Substitutions in a nanobody against an ArsR family regulator

The target was an ArsR family transcriptional regulator from Gammaproteobacteria, possibly a single domain of it. Every structure, gain, loss and neutral effect described here was computed, not measured.

Target sequence: MVATTHSLTDETNSVNREAVIQLLKAMANEHRLSILCSLRDGEVAVSELSRTLPLSQSALSQHLAWLRGQKLVTTRRQAQCIYYRLCDDKVSRIIQLLNQLYCEPEHGDASA

Starting nanobody: QVQLVESGGGLVQAGGSLRLSCAASGFTSIFAVTHWYRQAPGKEREWVAAIDLLTGSTHYADSVKGRFTISRDNAKNTVYLQMNSLKPEDTAVYYCNVIRLGFRPGEGSYWGQGTQVTVSS

In silico complex, binder last:
Amino acid sequence: MVATTHSLTDETNSVNREAVIQLLKAMANEHRLSILCSLRDGEVAVSELSRTLPLSQSALSQHLAWLRGQKLVTTRRQAQCIYYRLCDDKVSRIIQLLNQLYCEPEHGDASA
Amino acid sequence: QVQLVESGGGLVQAGGSLRLSCAASGFTSIFAVTHWYRQAPGKEREWVAAIDLLTGSTHYADSVKGRFTISRDNAKNTVYLQMNSLKPEDTAVYYCNVIRLGFRPGEGSYWGQGTQVTVSS
């Protein structure tokens, strides 16, 4: 059986263009990039993000609210705890690719 | 595999300065945050400062603001804690802790063995 050979790239590019733009806008802020990276492996409590990241509580809250508004992250409440997670695995896979491109060894060319 | 080596501790008179170093080996990711903690005898471990290795963003405990400065040299895979205007209450074993951000499942956190800082009055 010959599989359909139509290009999924055209449909994916059309559907995903806004999602890519939103992700790039999120990553254009250094703090939000670190938040998104922290969420790559699954949900994280706000208290853990606050303890891990070198951000004030107000700055963390502002960035998390912005990411929620852009539908890049979602929340789950359990008792007194709020957990954040990425909305889907596409964001996680993009973060993983960026890590491979810029943070894998041999060429750590972060300097000017 | 991952190793953290603290150095730069010692004995200093009150009002003096020390610079601690935390040199990392076995990974080169900038998607990490380095924390400094300290523990005085008979007390619980206390958070001191943090730096995001990607962004350079810093955060300090109130007890050290204005006196301590955390910085990084990503080319040397090393984080520094410059400690000025030291007080006897700063006496503790200082530990660095590197937390990798979402890069490897199941790992996350690494600790050094600590370096003693003693501030005499």
């Amino acid at each position: 059986m010959v599989a359909t050979t139509h290009s999924l790239t055209d449909e994916t590019n059309s559907v995903n263009r806004e999602a890519v733009i939103q992700l790039l806008k999120a990553m254009a802020n250094e703090h939000r990039l670190s938040i998104l990276c922290s969420l790559r492996d699954g949900e994280v409590a706000v208290s853990e993000l606050s303890r891990t990241l070198p951000l004030s509580q107000s700055a963390l809250s502002q960035h998390l609210a912005w990411l929620r508004g852009q539908k890049l992250v979602t929340t789950r409440r359990q008792a007194q705890c709020i957990y954040y997670r990425l909305c889907d695995d596409k964001v996680s896979r993009i973060i993983q690719l960026l890590n491979q491109l810029y943070c894998e060894p041999e060429h750590g060319d972060a300097s000017a | 595999q991952v190793q953290l080596v603290e150095s730069g501790g010692g004995l200093v008179q009150a009002g003096g300065s020390l610079r601690l170093s935390c040199a990392a080996s076995g990974f080169t990711s900038i998607f990490a945050v380095t924390h400094w903690y300290r523990q005085a005898p008979g007390k619980e471990r206390e958070w001191v400062a943090a730096i995001d290795l990607l962004t350079g963003s810093t955060h300090y405990a109130d007890s050290v603001k204005g006196r301590f400065t955390i910085s990084r040299d990503n080319a040397k895979n090393t984080v520094y804690l410059q400690m000025n205007s030291l007080k006897p209450e700063d006496t503790a074993v200082y530990y660095c802790n590197v937390i990798r951000l979402g890069f490897r499942p199941g790992e996350g956190s690494y600790w050094g063995q600590g370096t003693q800082v003693t501030v005499s009055s």

Numbering runs sequentially along each chain, not by an antibody scheme. The binder's CDR1 met the target's helical C37 and N99 through F31, and its C103 through I30. Binder V33, H35, D52, H59 and I99 gathered around the target loop near T52 and P54, while L54 and T55 of CDR2 rested on target L33 and E30. In CDR3, L101 lay among target S34, C37 and L53. Each round altered the baseline, the best binder so far.

Round 1. S29T with L101G was predicted to weaken binding and was discarded. Binder S29 had only grazed target N99 and C103, whereas L101 had nestled among S34, C37 and L53. The variant could not be placed reliably, plausibly because glycine left that space empty.

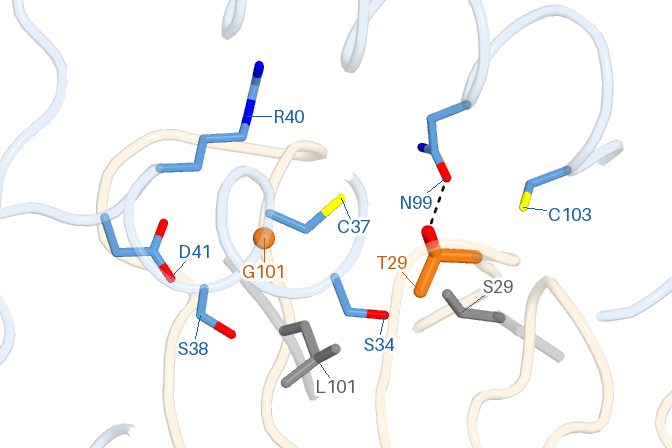
L101G and S29T near target S34, C37, N99 and C103, with old side chains gray, new ones orange and target residues blue. In every panel, a dashed line is a polar contact in that particular model; the text counts only contacts that most of the models share.

Round 2. T28S with D52E scored below the baseline and was dropped. Binder T28 had brushed target C103, while D52 hydrogen-bonded to S34 and touched P54. No dependable pose emerged, but the longer glutamate may have overshot the hydrogen bond.

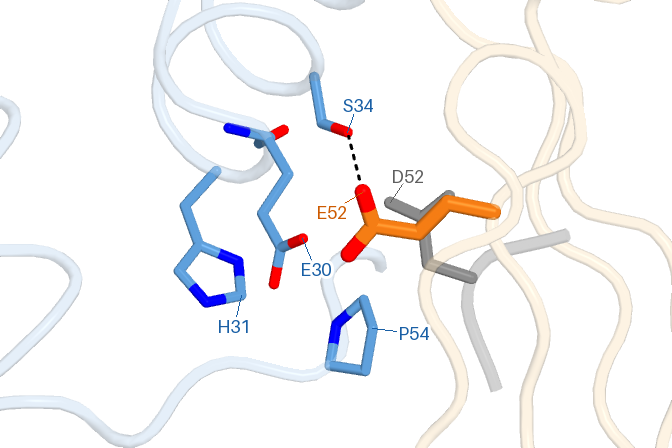
D52E beside target E30, H31, S34 and P54.

Round 3. T28W was predicted to be neutral, so threonine stayed. Tryptophan skimmed target E104 and P105 as well as C103 without settling against them. This CDR1 position apparently lay at the rim, where bulk was tolerated but earned nothing.

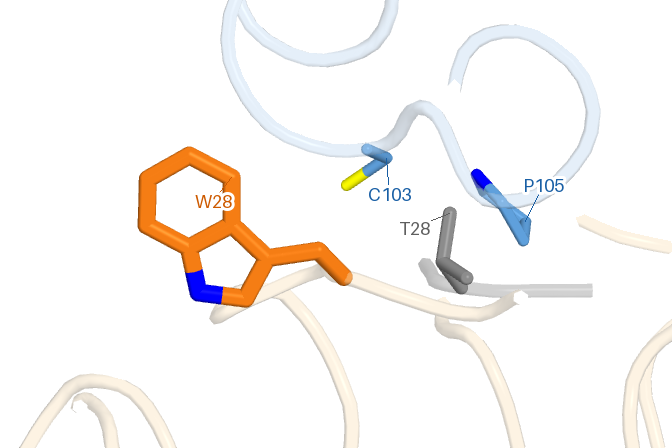
T28W beside target C103 and P105.

Round 4. With I30V and G102S, the modelled interaction got weaker, and neither was kept. Binder I30 had leaned on target C103, and the G102 backbone had hydrogen-bonded to R40. Valine shortens the reach and serine restricts the backbone, but without a trustworthy pose the cause remained open.

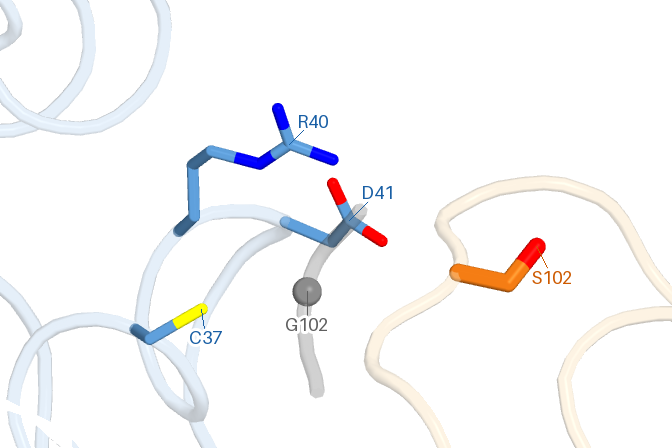
G102S, overlaid on the earlier pose, near target C37, R40 and D41.

Round 5. I30L with F103S was predicted to be beneficial and became the baseline. Leucine preserved the contact with target C103. The binder's F103 had hovered near target R40, D41 and E104, and serine made no lasting contact. Removing a greasy ring from charged surroundings may have helped, though the contacts gave no clear explanation.

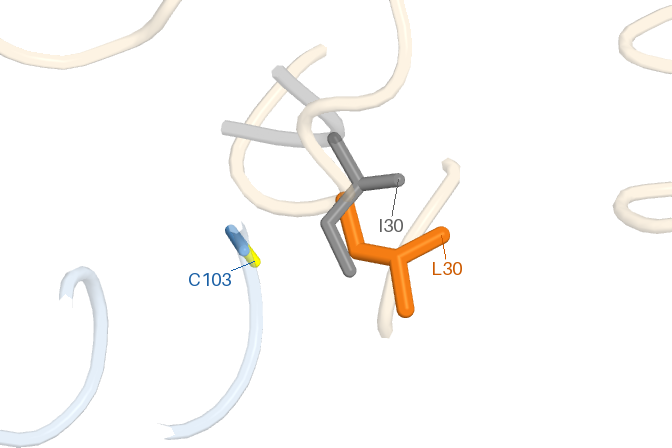
I30L beside target C103.

Round 6. L30F with T55S scored above the baseline, and both were carried forward. Phenylalanine reached target Y102 in addition to C103, while serine kept threonine's contact with E30. The added aromatic contact was a likely contributor, although it was not tested alone.

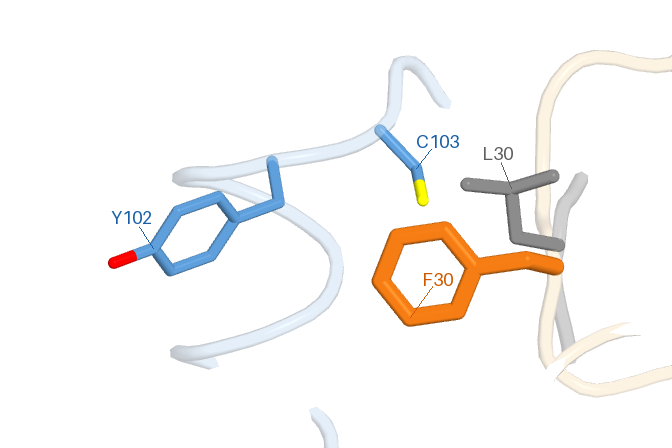
L30F beside target Y102 and C103.

Round 7. T28H with L101Y was predicted to weaken binding greatly and was rejected. In this baseline, binder T28 hydrogen-bonded to the backbone of target E104, and L101 added a backbone hydrogen bond with R40 to its earlier contacts. The variant's placement was uncertain. Since position 28 had accepted tryptophan, tyrosine crowding the leucine site seemed the likelier cause.

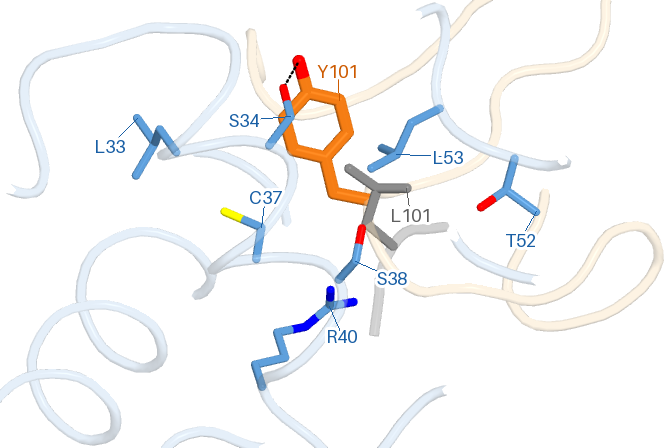
L101Y near target S34, C37, R40 and L53.

Round 8. S57L with L101F scored far below the baseline, which stood. No reliable complex was obtained. Leucine could not offer the hydroxyl with which binder S57 presumably bonded to the backbone of target P54, and a ring again had to replace L101 beside target C37. Either could have been costly.

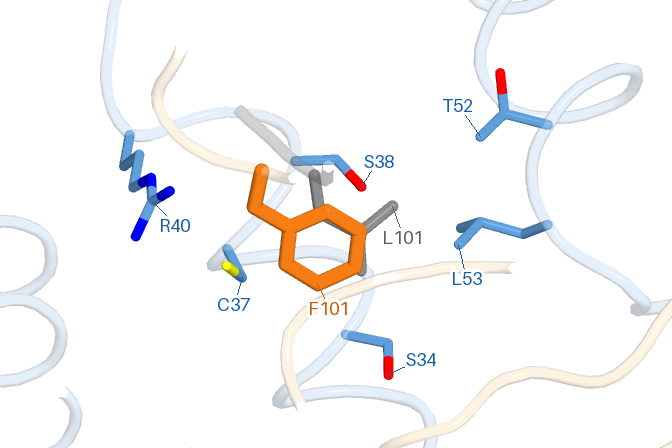
L101F, overlaid on the earlier pose, near target S34, C37, R40 and L53.

Round 9. The modelled interaction got stronger with G26R and L54F, which both entered the baseline. Binder position 26 made no persistent contact before or after. In CDR2, leucine had touched target L33, and phenylalanine covered E30 too. A broader nonpolar face against this helix probably helped, though an indirect contribution from arginine could not be excluded.

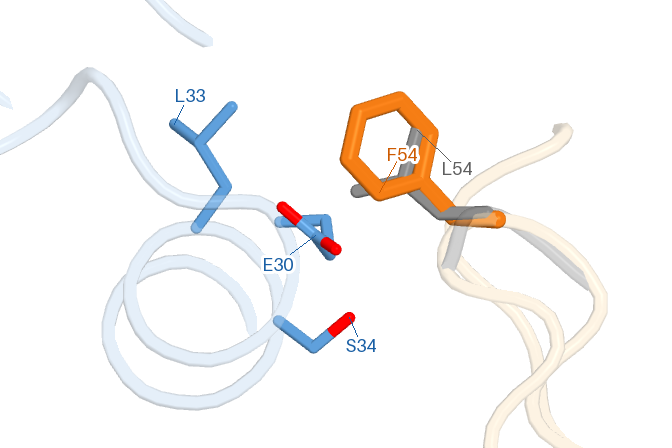
L54F beside target E30, L33 and S34.

Round 10. S29V with L101Y was predicted to be strongly deleterious and was set aside. Binder S29 had been marginal, near target N99 and C103, and again no convincing pose formed. A repeat loss with a different partner substitution added to the suspicion that tyrosine fitted poorly among target S34, C37 and L53.

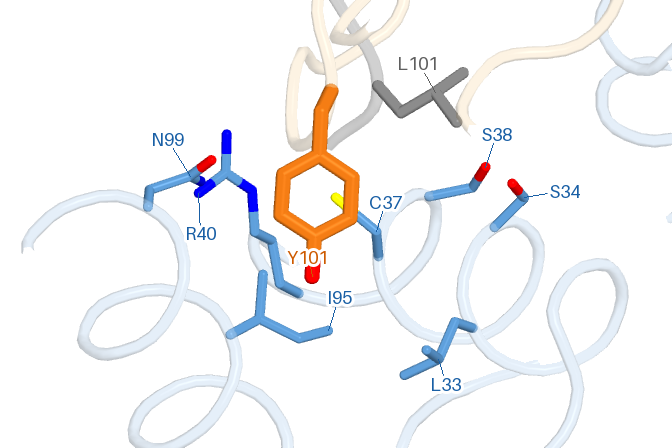
L101Y, overlaid on the earlier pose, near target L33, S34, C37 and R40.

Round 11. T28G with L101I scored far below the baseline and was not retained. Binder T28 now only brushed target C103, and the variant had no dependable placement. Isoleucine matches leucine in size but branches nearer the backbone, suggesting that the site beside target C37 selected for shape. Glycine might also have loosened CDR1.

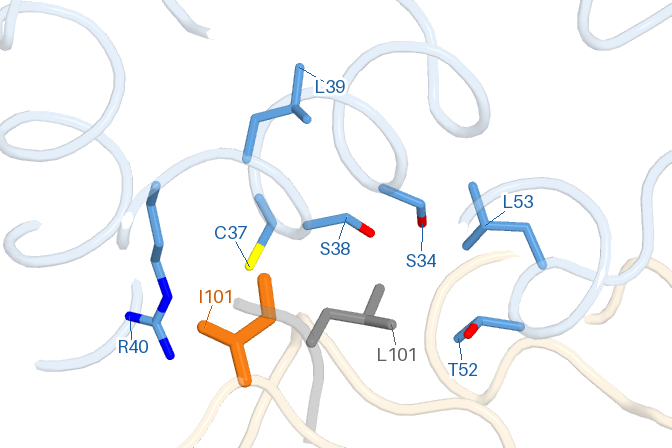
L101I, overlaid on the earlier pose, near target S34, C37, R40 and L53.

Round 12. Under F31I and I51L, the modelled interaction got much weaker, so the baseline was unchanged. Binder F31 had bridged two target helices through L33, C37, I95 and N99, while I51 scarcely reached P54. The new pose was unreliable, but isoleucine probably could not span the surface that the ring had covered.

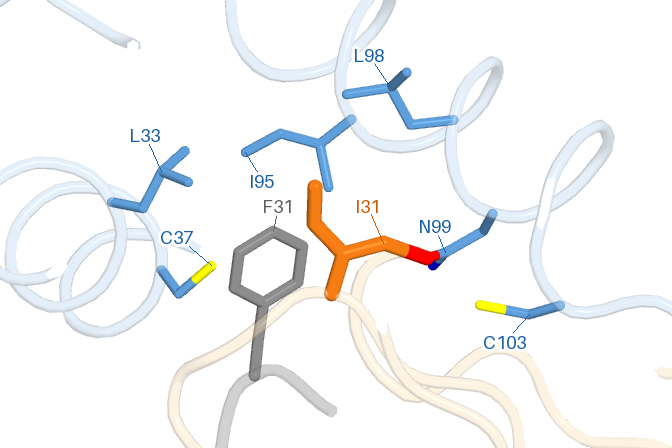
F31I among target L33, C37, I95 and N99.

Round 13. H59L was predicted to strengthen binding and was adopted. Histidine at this CDR2 position had touched target P54, and leucine reached both P54 and L55. As the only substitution, it earned the credit, presumably because an aliphatic side chain suited this nonpolar stretch of loop better than a polar ring.

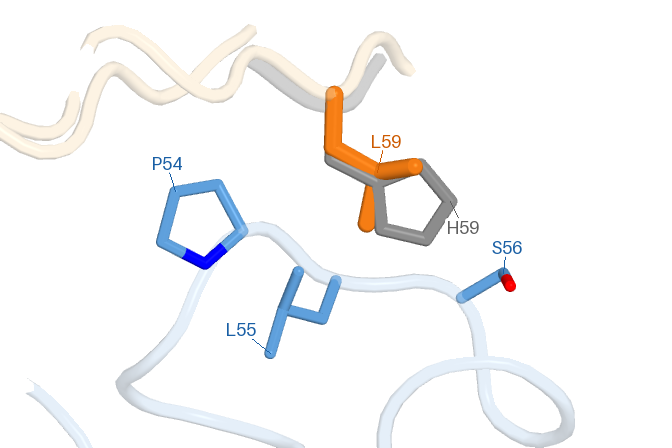
H59L beside target P54, L55 and S56.

Round 14. F30L with A50I was predicted to be strongly deleterious and was discarded. Binder F30 had rested on target Y102, and leucine added L98, C103 and a backbone hydrogen bond to N99. Isoleucine, like alanine, touched target P54, as S57 now did. However, binder V33 lost P54, and H35 lost both its contact with T52 and its hydrogen bond to that residue's backbone. The bulkier isoleucine may have pushed the target loop away, outweighing the new contacts.

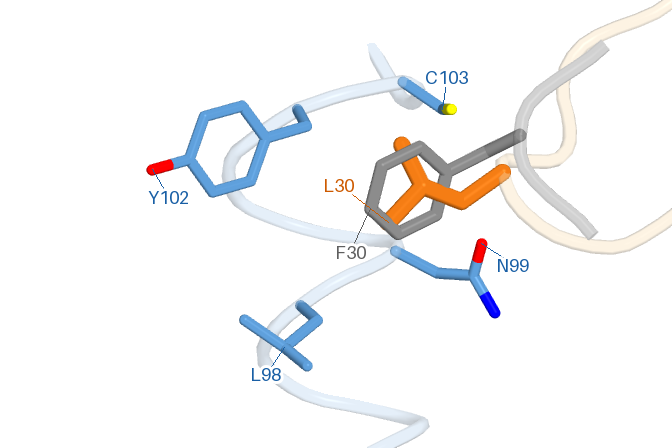
F30L near target L98, N99, Y102 and C103.

Round 15. L59N with G102F scored far below the baseline, and neither survived. Asparagine replaced the binder leucine lying against target P54 and L55, while phenylalanine added bulk where glycine had skirted C37, S38, R40 and D41. With no credible pose, lost nonpolar contact and crowding were both plausible.

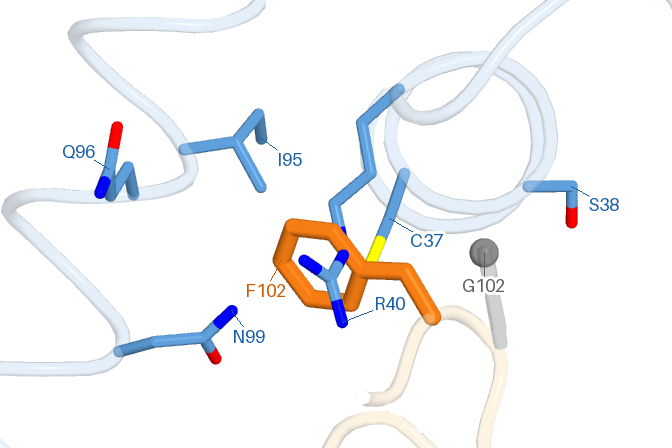
G102F, overlaid on the earlier pose, near target C37, S38 and R40.

Round 16. L101K with G102Y was predicted to weaken binding sharply and was dropped. The complex could not be modelled with confidence. Lysine brought a positive charge to the leucine site near target R40, and tyrosine put a ring where glycine had passed close to the target. Both may have disturbed the seating of CDR3.

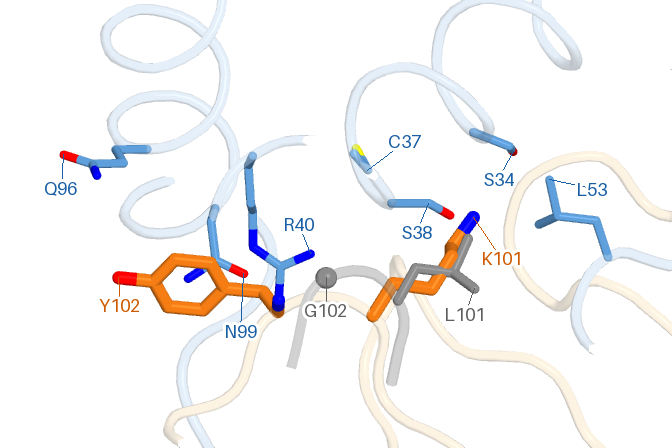
L101K and G102Y near target S34, C37, R40 and L53.

Round 17. D52E with S55K made the modelled interaction much weaker, leaving the baseline in place. Glutamate still touched target P54 but lost the hydrogen bond to S34, consistent with the suspicion in round 2. Lysine contacted target E30, as serine had, without forming a salt bridge. Binder S57 traded its hydrogen bond to the P54 backbone for one to E30, and F54 lost E30, suggesting that the longer side chains had rearranged CDR2.

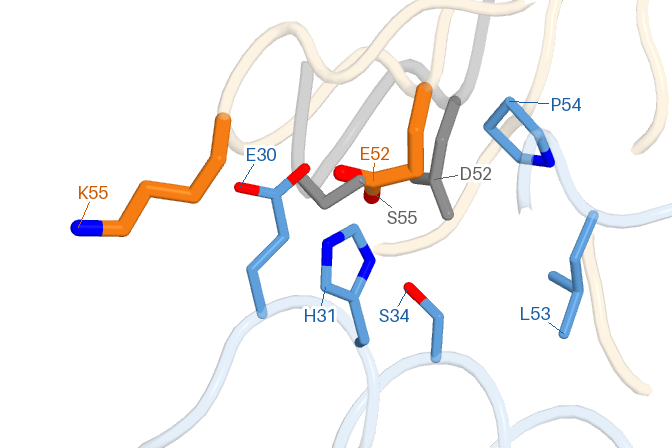
D52E and S55K near target E30, S34 and P54.

The best design came from round 13. It carried G26R, I30F, L54F, T55S, H59L and F103S, scored far above the start, and had a confidently predicted interface.

Final nanobody: QVQLVESGGGLVQAGGSLRLSCAASRFTSFFAVTHWYRQAPGKEREWVAAIDLFSGSTLYADSVKGRFTISRDNAKNTVYLQMNSLKPEDTAVYYCNVIRLGSRPGEGSYWGQGTQVTVSS

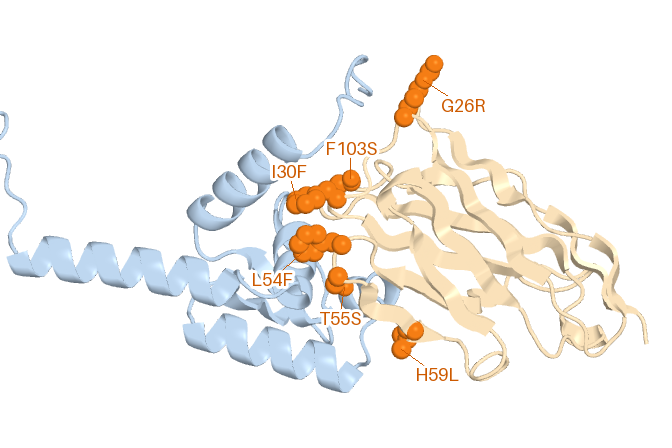
The final complex, with the target pale blue, the binder pale orange and side chains differing from the start as orange spheres.

Against this target, the predictions favor nonpolar side chains of well-matched shape. Binder F31 spanned target L33, C37, I95 and N99, with F30 against Y102 and F54 over E30 and L33. Binder L101 sat among target S34, C37 and L53, and L59 covered P54 and L55, alongside V33, A50 and I99 around the same loop. Compact polar residues supplied hydrogen bonds: binder D52 to target S34, and H35 and S57 to the backbones of T52 and P54. Binder R100 formed a salt bridge with target E106, and R104 touched D41, though neither was varied.

The predictions argue against replacing binder L101 or F31, enlarging A50 or G102, lengthening D52 or S55, and placing polar residues at position 59. Most of these warnings rest on paired substitutions, so the clearest single lesson is the predicted preference for leucine over histidine against target P54 and L55.